# Fitting a minibinder to a loop and its neighboring strands

How do you grip a surface that mixes acids, greasy side chains and exposed backbone? Nonpolar groups benefit from being covered, but polar groups need new partners to replace the water they lose. That is the problem posed by a loop and its neighboring strands on a DUF3168 domain-containing protein from Nitratireductor.

The target sequence is: MASPLLELQGAVFSALSQDAQLTGLIGPGKLHDLTPAELAFPYITFGRVTRHDWGTASEEGAEILFSLHVWSRKRGKAEALEVMERVTAILHDRPLALAEHHLINLRVEQEALSFNADLDAFHGSLRLRAVVEIAAG

The starting minibinder, 88 residues long, is: DIKIRIIDDKTAELAVPIGNRILAYILKKGKRHLYVYDKKTGKLREIKSVREIEKIAQSFSEDERRQFYEFVDLQNELYYRLKEKLAQ

In silico complex, binder last:
């Protein structure tokens, strides 16, 4: 049985990487699962993922909480906010196709922006909530 | 307040009043049945789909949703504990 977490992350990656406006803001090849050692700003990383069982007697389901992190250095907070706003437009309340499972809901639930002194960069954080119906297999 | 009743080592019931509704899980024979009782209409129904659980969750205020999540977490903990005993 395919992982609903892997399917969700893959669908999110596809939606973000295929968006021309986002690519215009951050450049191609800027979506990463782990922070790369040598990557020019701006870029986006996938963060923490948790899963809660959302099932019934008749159906299996999952609530999936995950984060996306925007890293940027230009124009103070403006670049990070523009990227965060575009990511939200791509994902919030949008239907994403999963391979086997079915996405019921996807929402951006929290946004935060701070300056990271160690990286000399702005850090935008988006927390997302998804509910997935898990296929019987 | 969440009420829990352990019937035996394979059966439990949980209930919580949230707003105008009472939600109840009945954990029995390796299954978990969710019911919703509407206090105003007196109607009881079983929630059988993930879509309906999500619809219920979205209907709650912020405080009500917190109660619901706590309820779901307790139910999950008991459900898996009871399933483990059934496998013995």
């Amino acid at each position: 049985m395919a992982s609903p977490l892997l399917e969700l992350q893959g669908a999110v990656f596809s939606a973000l990487s295929q968006d021309a406006q986002l690519t215009g803001l951050i450049g191609p090849g800027k979506l990463h699962d782990l922070t790369p050692a040598e990557l020019a700003f701006p870029y986006i990383t996938f963060g923490r993922v948790t899963r809660h069982d959302w099932g019934t007697a008749s159906e299996e389901g999952a609530e999936i909480l995950f984060s996306l992190h925007v890293w940027s250095r230009k124009r103070g907070k403006a670049e990070a906010l523009e990227v965060m706003e575009r990511v939200t437009a791509i994902l919030h309340d949008r239907p994403l196709a999963l391979a086997e499972h079915h996405l019921i809901n996807l929402r951006v639930e929290q946004e935060a922006l701070s300056f990271n002194a160690d990286l000399d960069a702005f850090h935008g954080s988006l927390r997302l909530r998804a509910v997935v119906e898990i296929a019987a297999g | 307040d969440i009420k829990i009743r352990i019937i035996d080592d394979k059966t439990a019931e949980l209930a919580v009043p949230i707003g105008n509704r009472i939600l109840a899980y009945i954990l029995k024979k390796g299954k978990r049945h969710l019911y919703v009782y509407d206090k105003k209409t007196g109607k009881l129904r079983e929630i059988k789909s993930v879509r309906e659980i999500e619809k219920i969750a979205q209907s709650f205020s912020e405080d009500e949703r917190r109660q619901f999540y706590e309820f779901v977490d307790l139910q999950n903990e008991l459900y898996y504990r009871l399933k483990e005993k059934l496998a013995q």

Every structure and binding outcome here is predicted by computer rather than measured. Each variant is built from the best design so far, called the parent, and compared with it. Residues belong to the binder unless marked as the target's.

## Along the target loop

Lys48, in a binder loop, hydrogen bonds through its backbone to target Thr56. True or false: would Lys48→Leu boost affinity? True, predicted affinity goes up, and this variant becomes the parent.

Leu48 keeps that bond and adds one to target Ser58, while Val50 shifts its packing from target Ile104 to target Glu133. Since leucine makes these bonds with its backbone, it may help by changing how the binder loop sits.

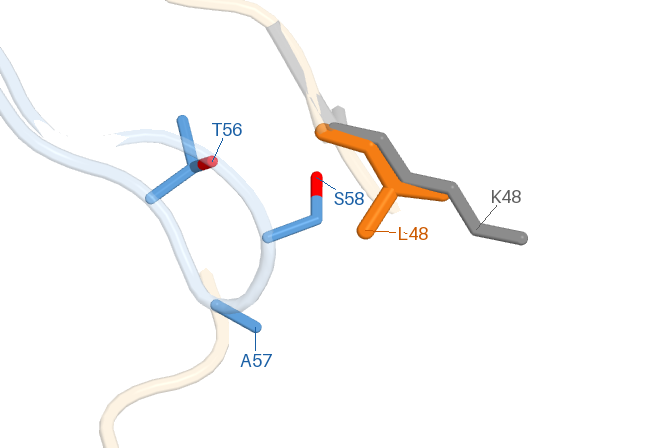
Lys48→Leu beside target Thr56, Ala57 and Ser58, with the old side chain gray, the new one orange and target residues blue. These views use one predicted model apiece and draw its polar contacts as dashes; some don't hold up in repeat predictions, and the text doesn't count them.

Tyr80, on the second helix, rests against target Asp53 and hydrogen bonds to it. Could Tyr80→His weaken the interaction? Unlikely; predicted binding stays similar, and the parent is retained. The shorter histidine hardly reaches the aspartate, suggesting that the tyrosine's contact contributes little.

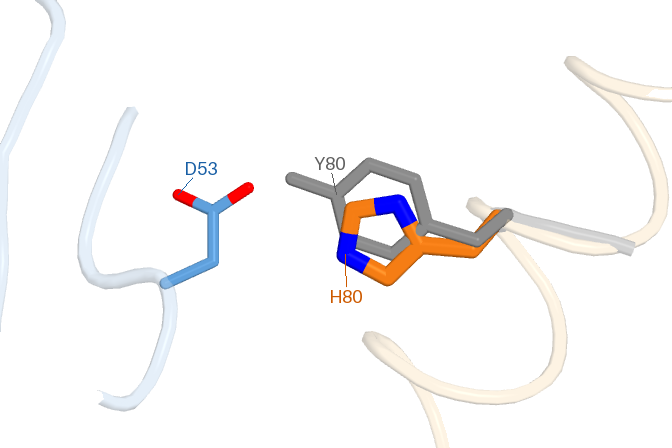
Tyr80→His beside target Asp53.

Phe68, on the same helix, lies against target Trp54. Is binding gained or reduced with Phe68→Leu? Greatly reduced, the prediction says, so phenylalanine stays. The variant has no reliable placement on the target. Leucine is also hydrophobic, so the missing ingredient may be the broad aromatic face that meets the tryptophan.

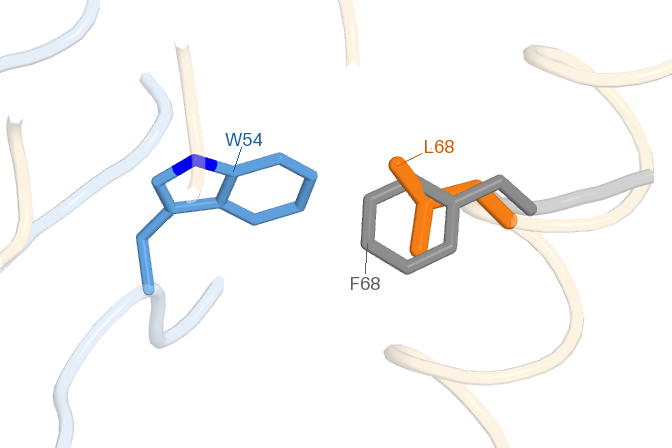
Phe68→Leu beside target Trp54.

## Where the helices meet the target

Val50, on the first helix, contacts target Gly61 and Glu133 and bonds through its backbone to target Glu59. Tyr69, on the second, touches target Trp54 and Arg129 and hydrogen bonds to the latter. What's the effect of Val50→Lys + Tyr69→Glu? Negative, by a large predicted margin, and the pair is dropped.

No dependable bound arrangement emerges. Putting charges where uncharged side chains nestle against the target is probably costly, though the two changes cannot be judged separately here.

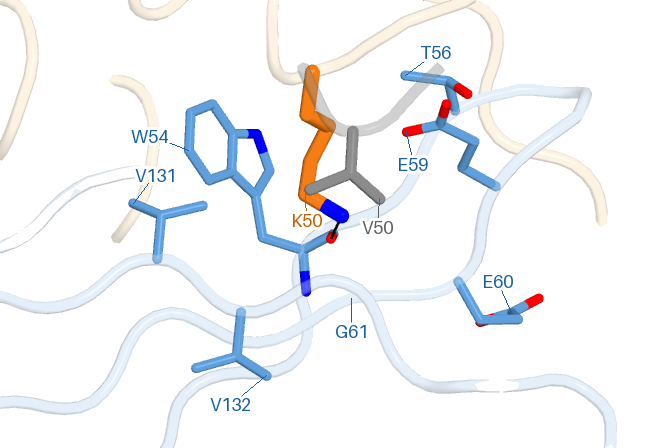
Val50→Lys among target residues including Trp54, Glu59, Gly61 and Val131.

Arg51, on the first helix, leans on target Ile104. How does Arg51→Ala rate as a change to binding? Neutral, by prediction, so the parent stands. Alanine still touches the isoleucine, and Val50 adds packing against target Glu59. The long, charged side chain appears dispensable.

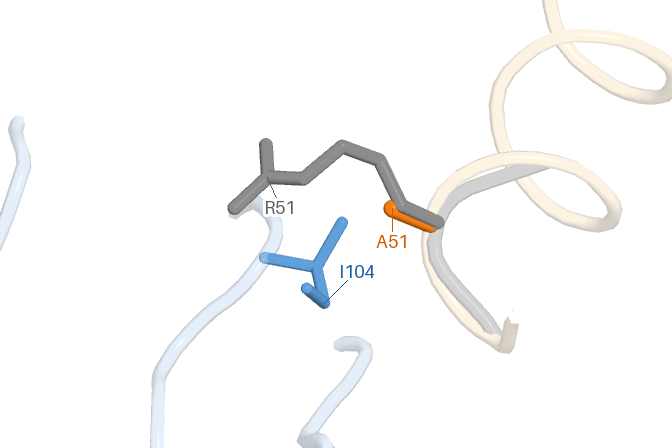
Arg51→Ala beside target Ile104.

Ile53, further along that helix, touches target Trp54 and Thr56. True or false: would Ile53→Leu raise affinity? True, computed affinity rises, and leucine is carried forward.

Leu53 keeps only the tryptophan contact. Val50 gains packing against target Glu59, while Arg32 and His33 lose their contacts with target Ala57. These shifts do not readily explain the gain, though leucine's different branching may suit the helix or the tryptophan better.

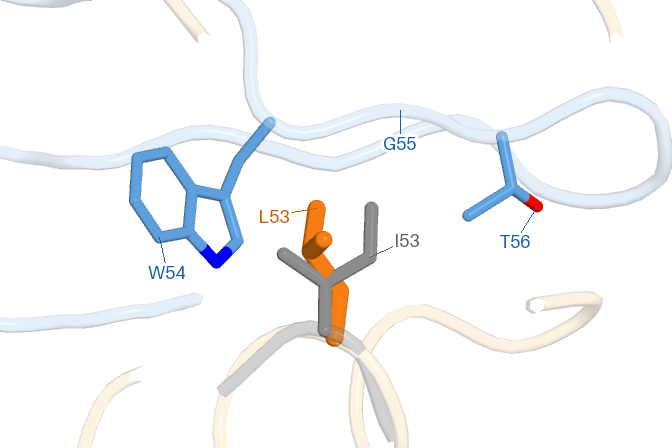
Ile53→Leu beside target Trp54, Gly55 and Thr56.

Asn76, on the second helix, sits against target Asp53 and hydrogen bonds to its backbone. Could Asn76→His weaken the interaction? Yes, it is predicted to, and asparagine stays. Histidine makes both of the same contacts, but Tyr80 loses its packing against the aspartate. The bulkier ring may fit this spot less comfortably than a compact amide.

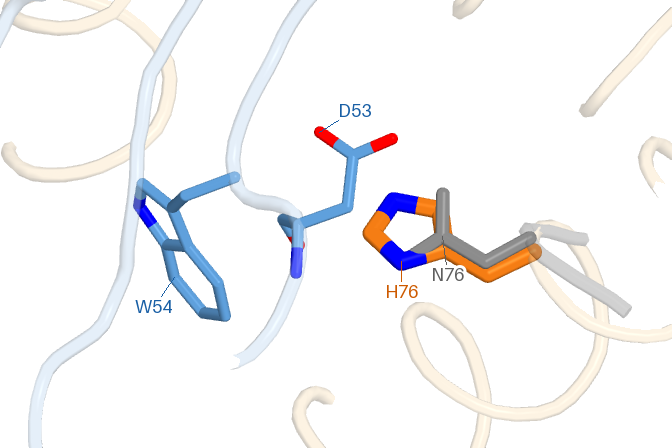
Asn76→His beside target Asp53 and Trp54.

Arg51 still rests on target Ile104. Is binding gained or reduced with Arg51→Lys? Reduced, in the prediction, so arginine remains. Lysine keeps the contact, and Leu53 picks up one with target Thr56, which leaves the loss unexplained. Alanine was tolerated in an earlier parent, so conserving charge seems a poor guide here.

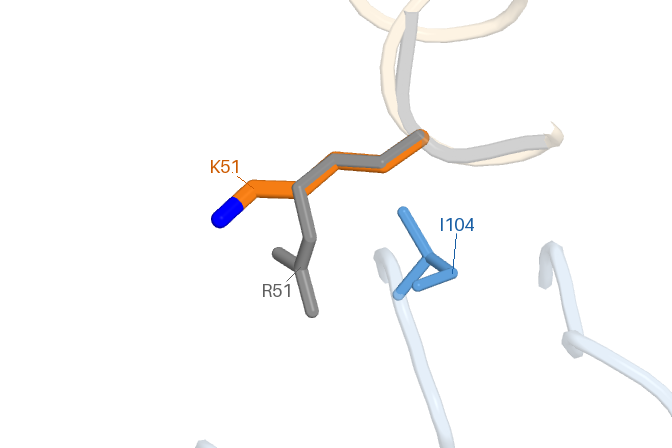
Arg51→Lys beside target Ile104.

Val50 now nestles against target Glu59, Gly61 and Glu133, with its backbone bond to the first intact. What does Val50→Thr do for binding? The predicted effect is negative, and valine stays.

Threonine keeps the backbone bond and adds hydrogen bonds to target Glu59 and the backbone of target Trp54. Its packing partners become target Trp54, Gly61 and Ile104. The new bonds may fail to repay the cost of stripping water from a hydroxyl that replaces a methyl group.

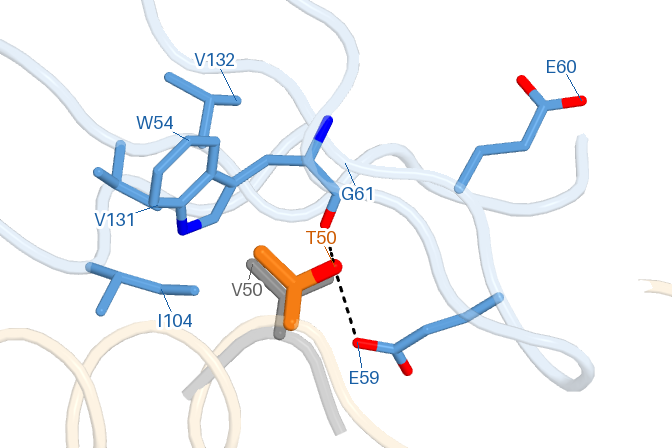
Val50→Thr among target residues including Trp54, Glu59, Gly61 and Ile104.

## Around the target tryptophan

Leu53 touches only target Trp54. How does Leu53→Phe rate? Neutral, most likely: computed binding is about level, and leucine is kept.

Phenylalanine also meets the tryptophan. Arg32 gains contacts with target Thr56, Ala57 and Glu60, but Tyr69 lets go of target Arg129, and Glu54 loses packing against target Asn105. Gains on one side of the interface may offset losses on the other.

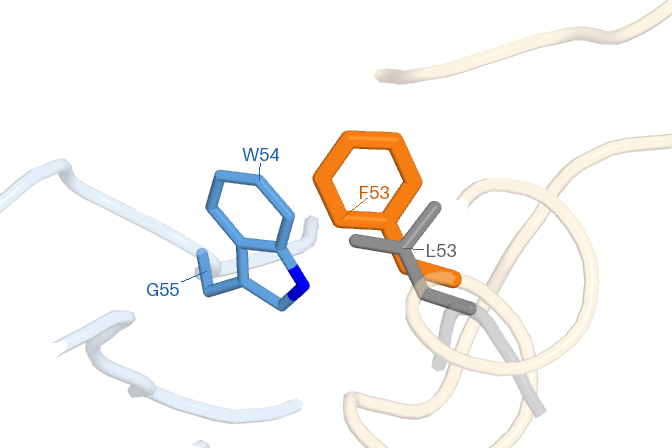
Leu53→Phe beside target Trp54 and Gly55.

Phe68 still lies against target Trp54. True or false: would Phe68→Leu boost affinity now that the parent carries Leu53? False; predicted affinity again falls steeply, and the change is discarded.

This time leucine is seen touching the tryptophan. Tyr69 shifts its packing from target Arg129 to target Glu63, and Asn76 loses its bond to the backbone of target Asp53. The phenylalanine ring may therefore help position the whole second helix.

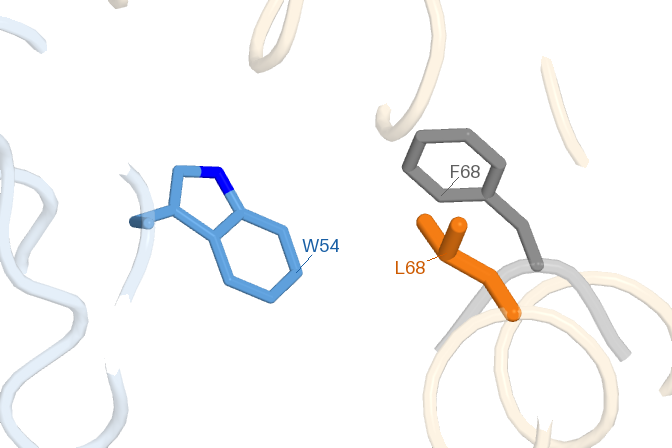
Phe68→Leu next to target Trp54.

## The target loop and the strands beside it

Ser49, just before the first helix, only grazes target Thr56, Ser58 and Glu59. Could Ser49→Thr weaken the interaction? Unlikely; it is expected to strengthen it, and threonine joins the parent.

Thr49 settles against target Glu59, plausibly because its extra methyl fills a small gap. Here threonine adds carbon to an already polar position, whereas at position 50 it added polarity to a nonpolar one.

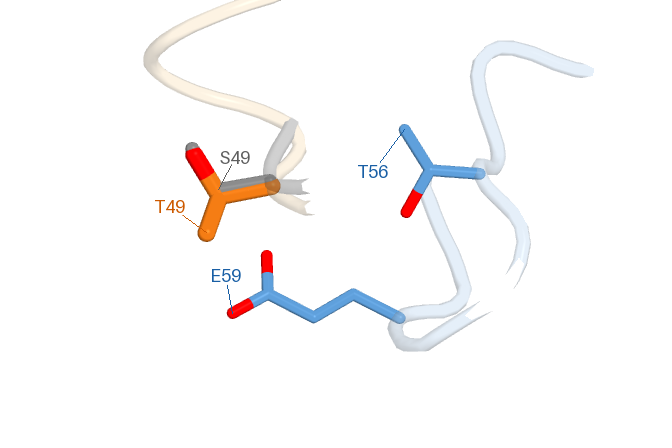
Ser49→Thr beside target Thr56 and Glu59.

Arg32, on the fourth strand, forms a salt bridge with target Asp53, touches target Gly55 and, in this parent, pairs backbones with target Ala57. Tyr69 spans target Trp54 and Arg129. Is binding gained or reduced with Arg32→Pro + Tyr69→Glu? Sharply reduced, as modelled, so neither is kept.

Pro32 retains only the backbone bond, Glu69 finds no lasting partner, and Val72 slips off target Trp54. Losing the salt bridge, the aromatic packing or both could account for the drop.

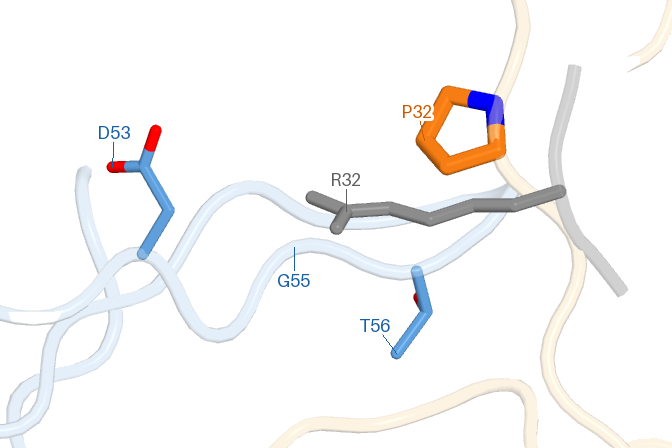
Arg32→Pro beside target Asp53, Gly55 and Thr56.

Tyr69 offers both a ring against target Trp54 and a hydrogen bond to target Arg129. What's the effect of Tyr69→Leu alone? Negative, with a large predicted loss, so tyrosine stays.

Leucine still touches the tryptophan but loses the arginine, and Glu54 no longer hydrogen bonds to target Trp54. New contacts elsewhere, including a salt bridge from Arg65 to target Glu109, do not compensate. Tyrosine's value probably lies in reaching both partners at once.

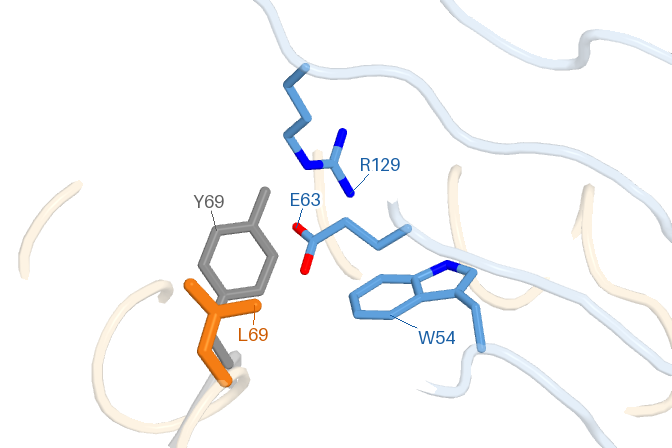
Tyr69→Leu beside target Trp54, Glu63 and Arg129.

Arg32 engages target Asp53, Gly55 and Ala57, while Ile47, in a loop, just brushes target Thr56. How does Arg32→Lys + Ile47→Val rate? Beneficial, according to the prediction, and both changes enter the parent.

Lys32 preserves arginine's contacts, Val47 remains peripheral, and Lys31 gains a hydrogen bond to the backbone of target Ala57. The strand may sit better against the target loop, but neither change can claim the credit alone.

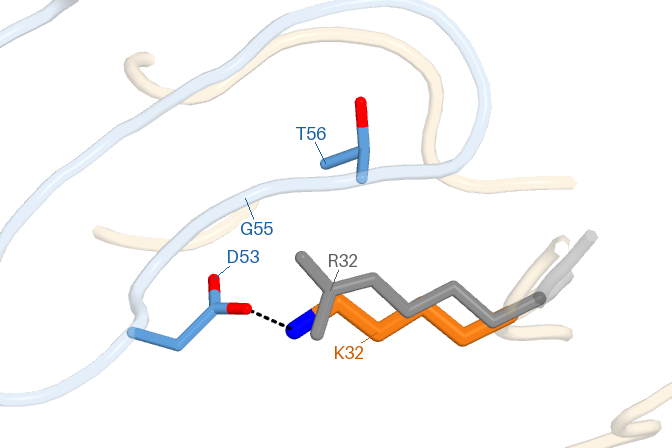
Arg32→Lys beside target Asp53, Gly55 and Thr56.

Lys31, also on the fourth strand, now holds that bond to target Ala57. True or false: would Lys31→Phe improve affinity? False; modelled affinity goes down, and lysine stays. Phenylalanine makes no persistent contact with the target. Its side chain cannot donate a hydrogen bond, which likely explains the loss.

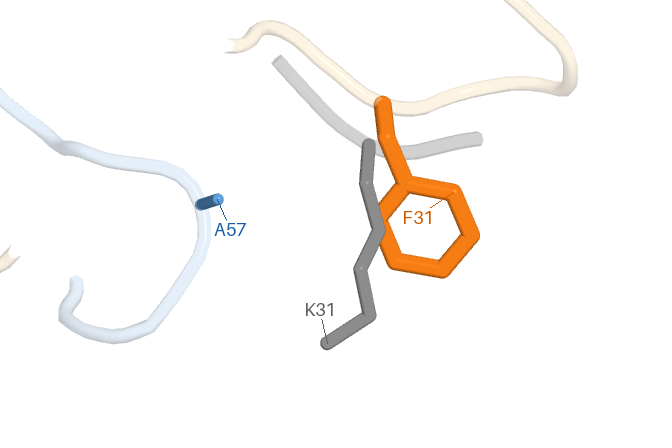
Lys31→Phe beside target Ala57.

Lys32 contacts target Asp53, Gly55 and Ala57, and Leu53 rests on target Trp54. Could Lys32→Arg + Leu53→Phe weaken the interaction? Yes, weaker binding is predicted, and the parent stands.

Arginine adds a salt bridge to target Glu60 and a bond to the backbone of target Thr56, while phenylalanine keeps the tryptophan contact. Among other shifts, however, Lys31 loses its bond to target Ala57, and Glu54 leaves target Ile104. Phenylalanine was neutral in an earlier parent, which hints that lysine suits position 32 better without proving it.

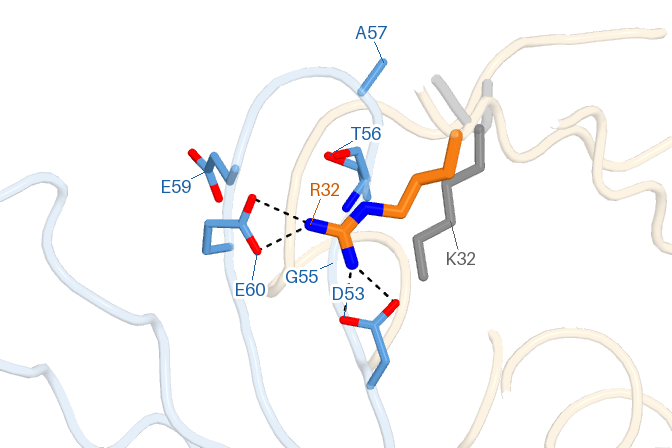
Lys32→Arg among target residues including Asp53, Thr56, Ala57 and Glu60.

## The tryptophan and its polar neighbors

Val72, on the second helix, also borders target Trp54. Is binding gained or reduced with Val72→Ile? Neither; it is predicted to stay about the same, and valine remains. Isoleucine makes the same contact, suggesting that there is room for an extra carbon but little reward for it.

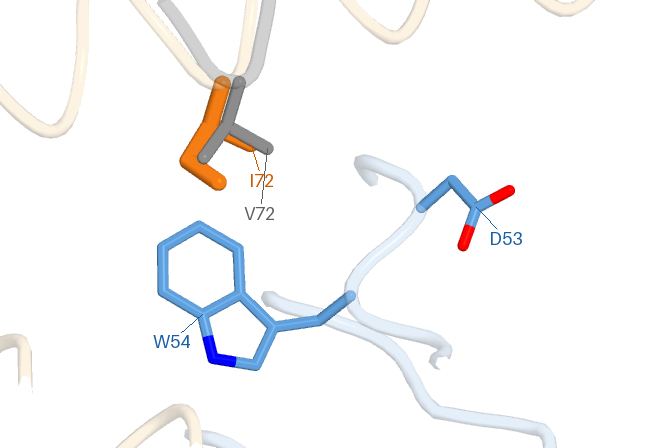
Val72→Ile beside target Asp53 and Trp54.

Glu54, on the first helix, hydrogen bonds to target Trp54 and Asn105, lies against target Ile104, Asn105 and Val131, and forms a salt bridge with target Arg129. Tyr69 touches that same tryptophan and arginine. What's the effect of Glu54→Tyr + Tyr69→Ile? Negative, severely so in the prediction, and the pair is rejected.

The complex cannot be modelled with confidence, so the new contacts are unknown. Removing both partners of target Arg129 is a plausible cause. Since replacing Tyr69 alone was already very costly, Glu54's share remains uncertain.

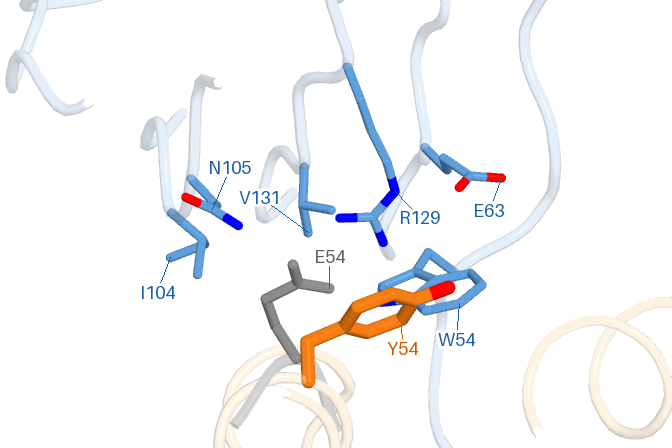
Glu54→Tyr, with the variant laid onto the parent's pose, among target residues including Trp54, Asn105 and Arg129.

## What this surface wants from a binder

The best design carries Arg32→Lys + Ile47→Val + Lys48→Leu + Ser49→Thr + Ile53→Leu. It is predicted to bind far better than the starting design, with a confidently modelled interface.

Its sequence is: DIKIRIIDDKTAELAVPIGNRILAYILKKGKKHLYVYDKKTGKLREVLTVRELEKIAQSFSEDERRQFYEFVDLQNELYYRLKEKLAQ

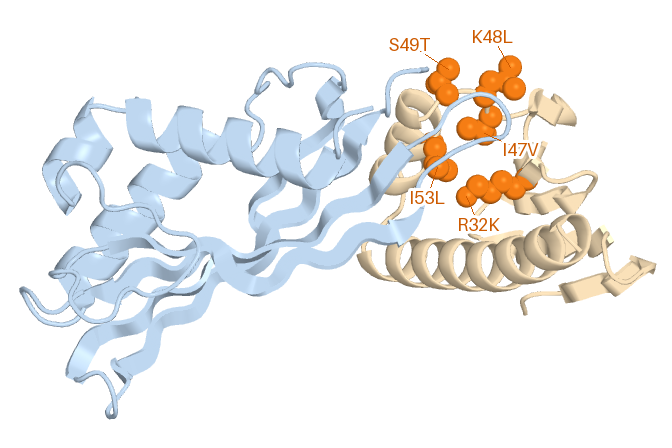
The final complex, with the target pale blue, the binder pale orange and side chains that differ from the start as orange spheres.

Above all, the predictions favor a hydrophobic cradle for target Trp54, built from aromatic Phe68 and Tyr69 together with Leu53 and Val72. Leucine is a poor substitute for either ring. The other two positions are more forgiving: 53 prefers leucine to isoleucine and tolerates phenylalanine, while 72 accepts valine or isoleucine. Beside the cradle, Tyr69 and the acidic Glu54 partner target Arg129, although the glutamate is never tested alone.

Along the target loop, the predictions favor backbone hydrogen bonds and close packing from Leu48, Thr49 and a nonpolar Val50. They also favor a hydrogen bond donor at 31, a positive side chain at 32 facing target Asp53, and a compact amide at 76. Position 80 tolerates histidine, and 51 tolerates alanine but not lysine.

The changes to avoid are removing the aromatic rings at 68 and 69, making position 50 polar, and putting phenylalanine at 31 or histidine at 76. Extra hydrogen bonds and salt bridges are no guarantee of progress: the predicted gains come from modest adjustments that leave the tryptophan's aromatic partners in place.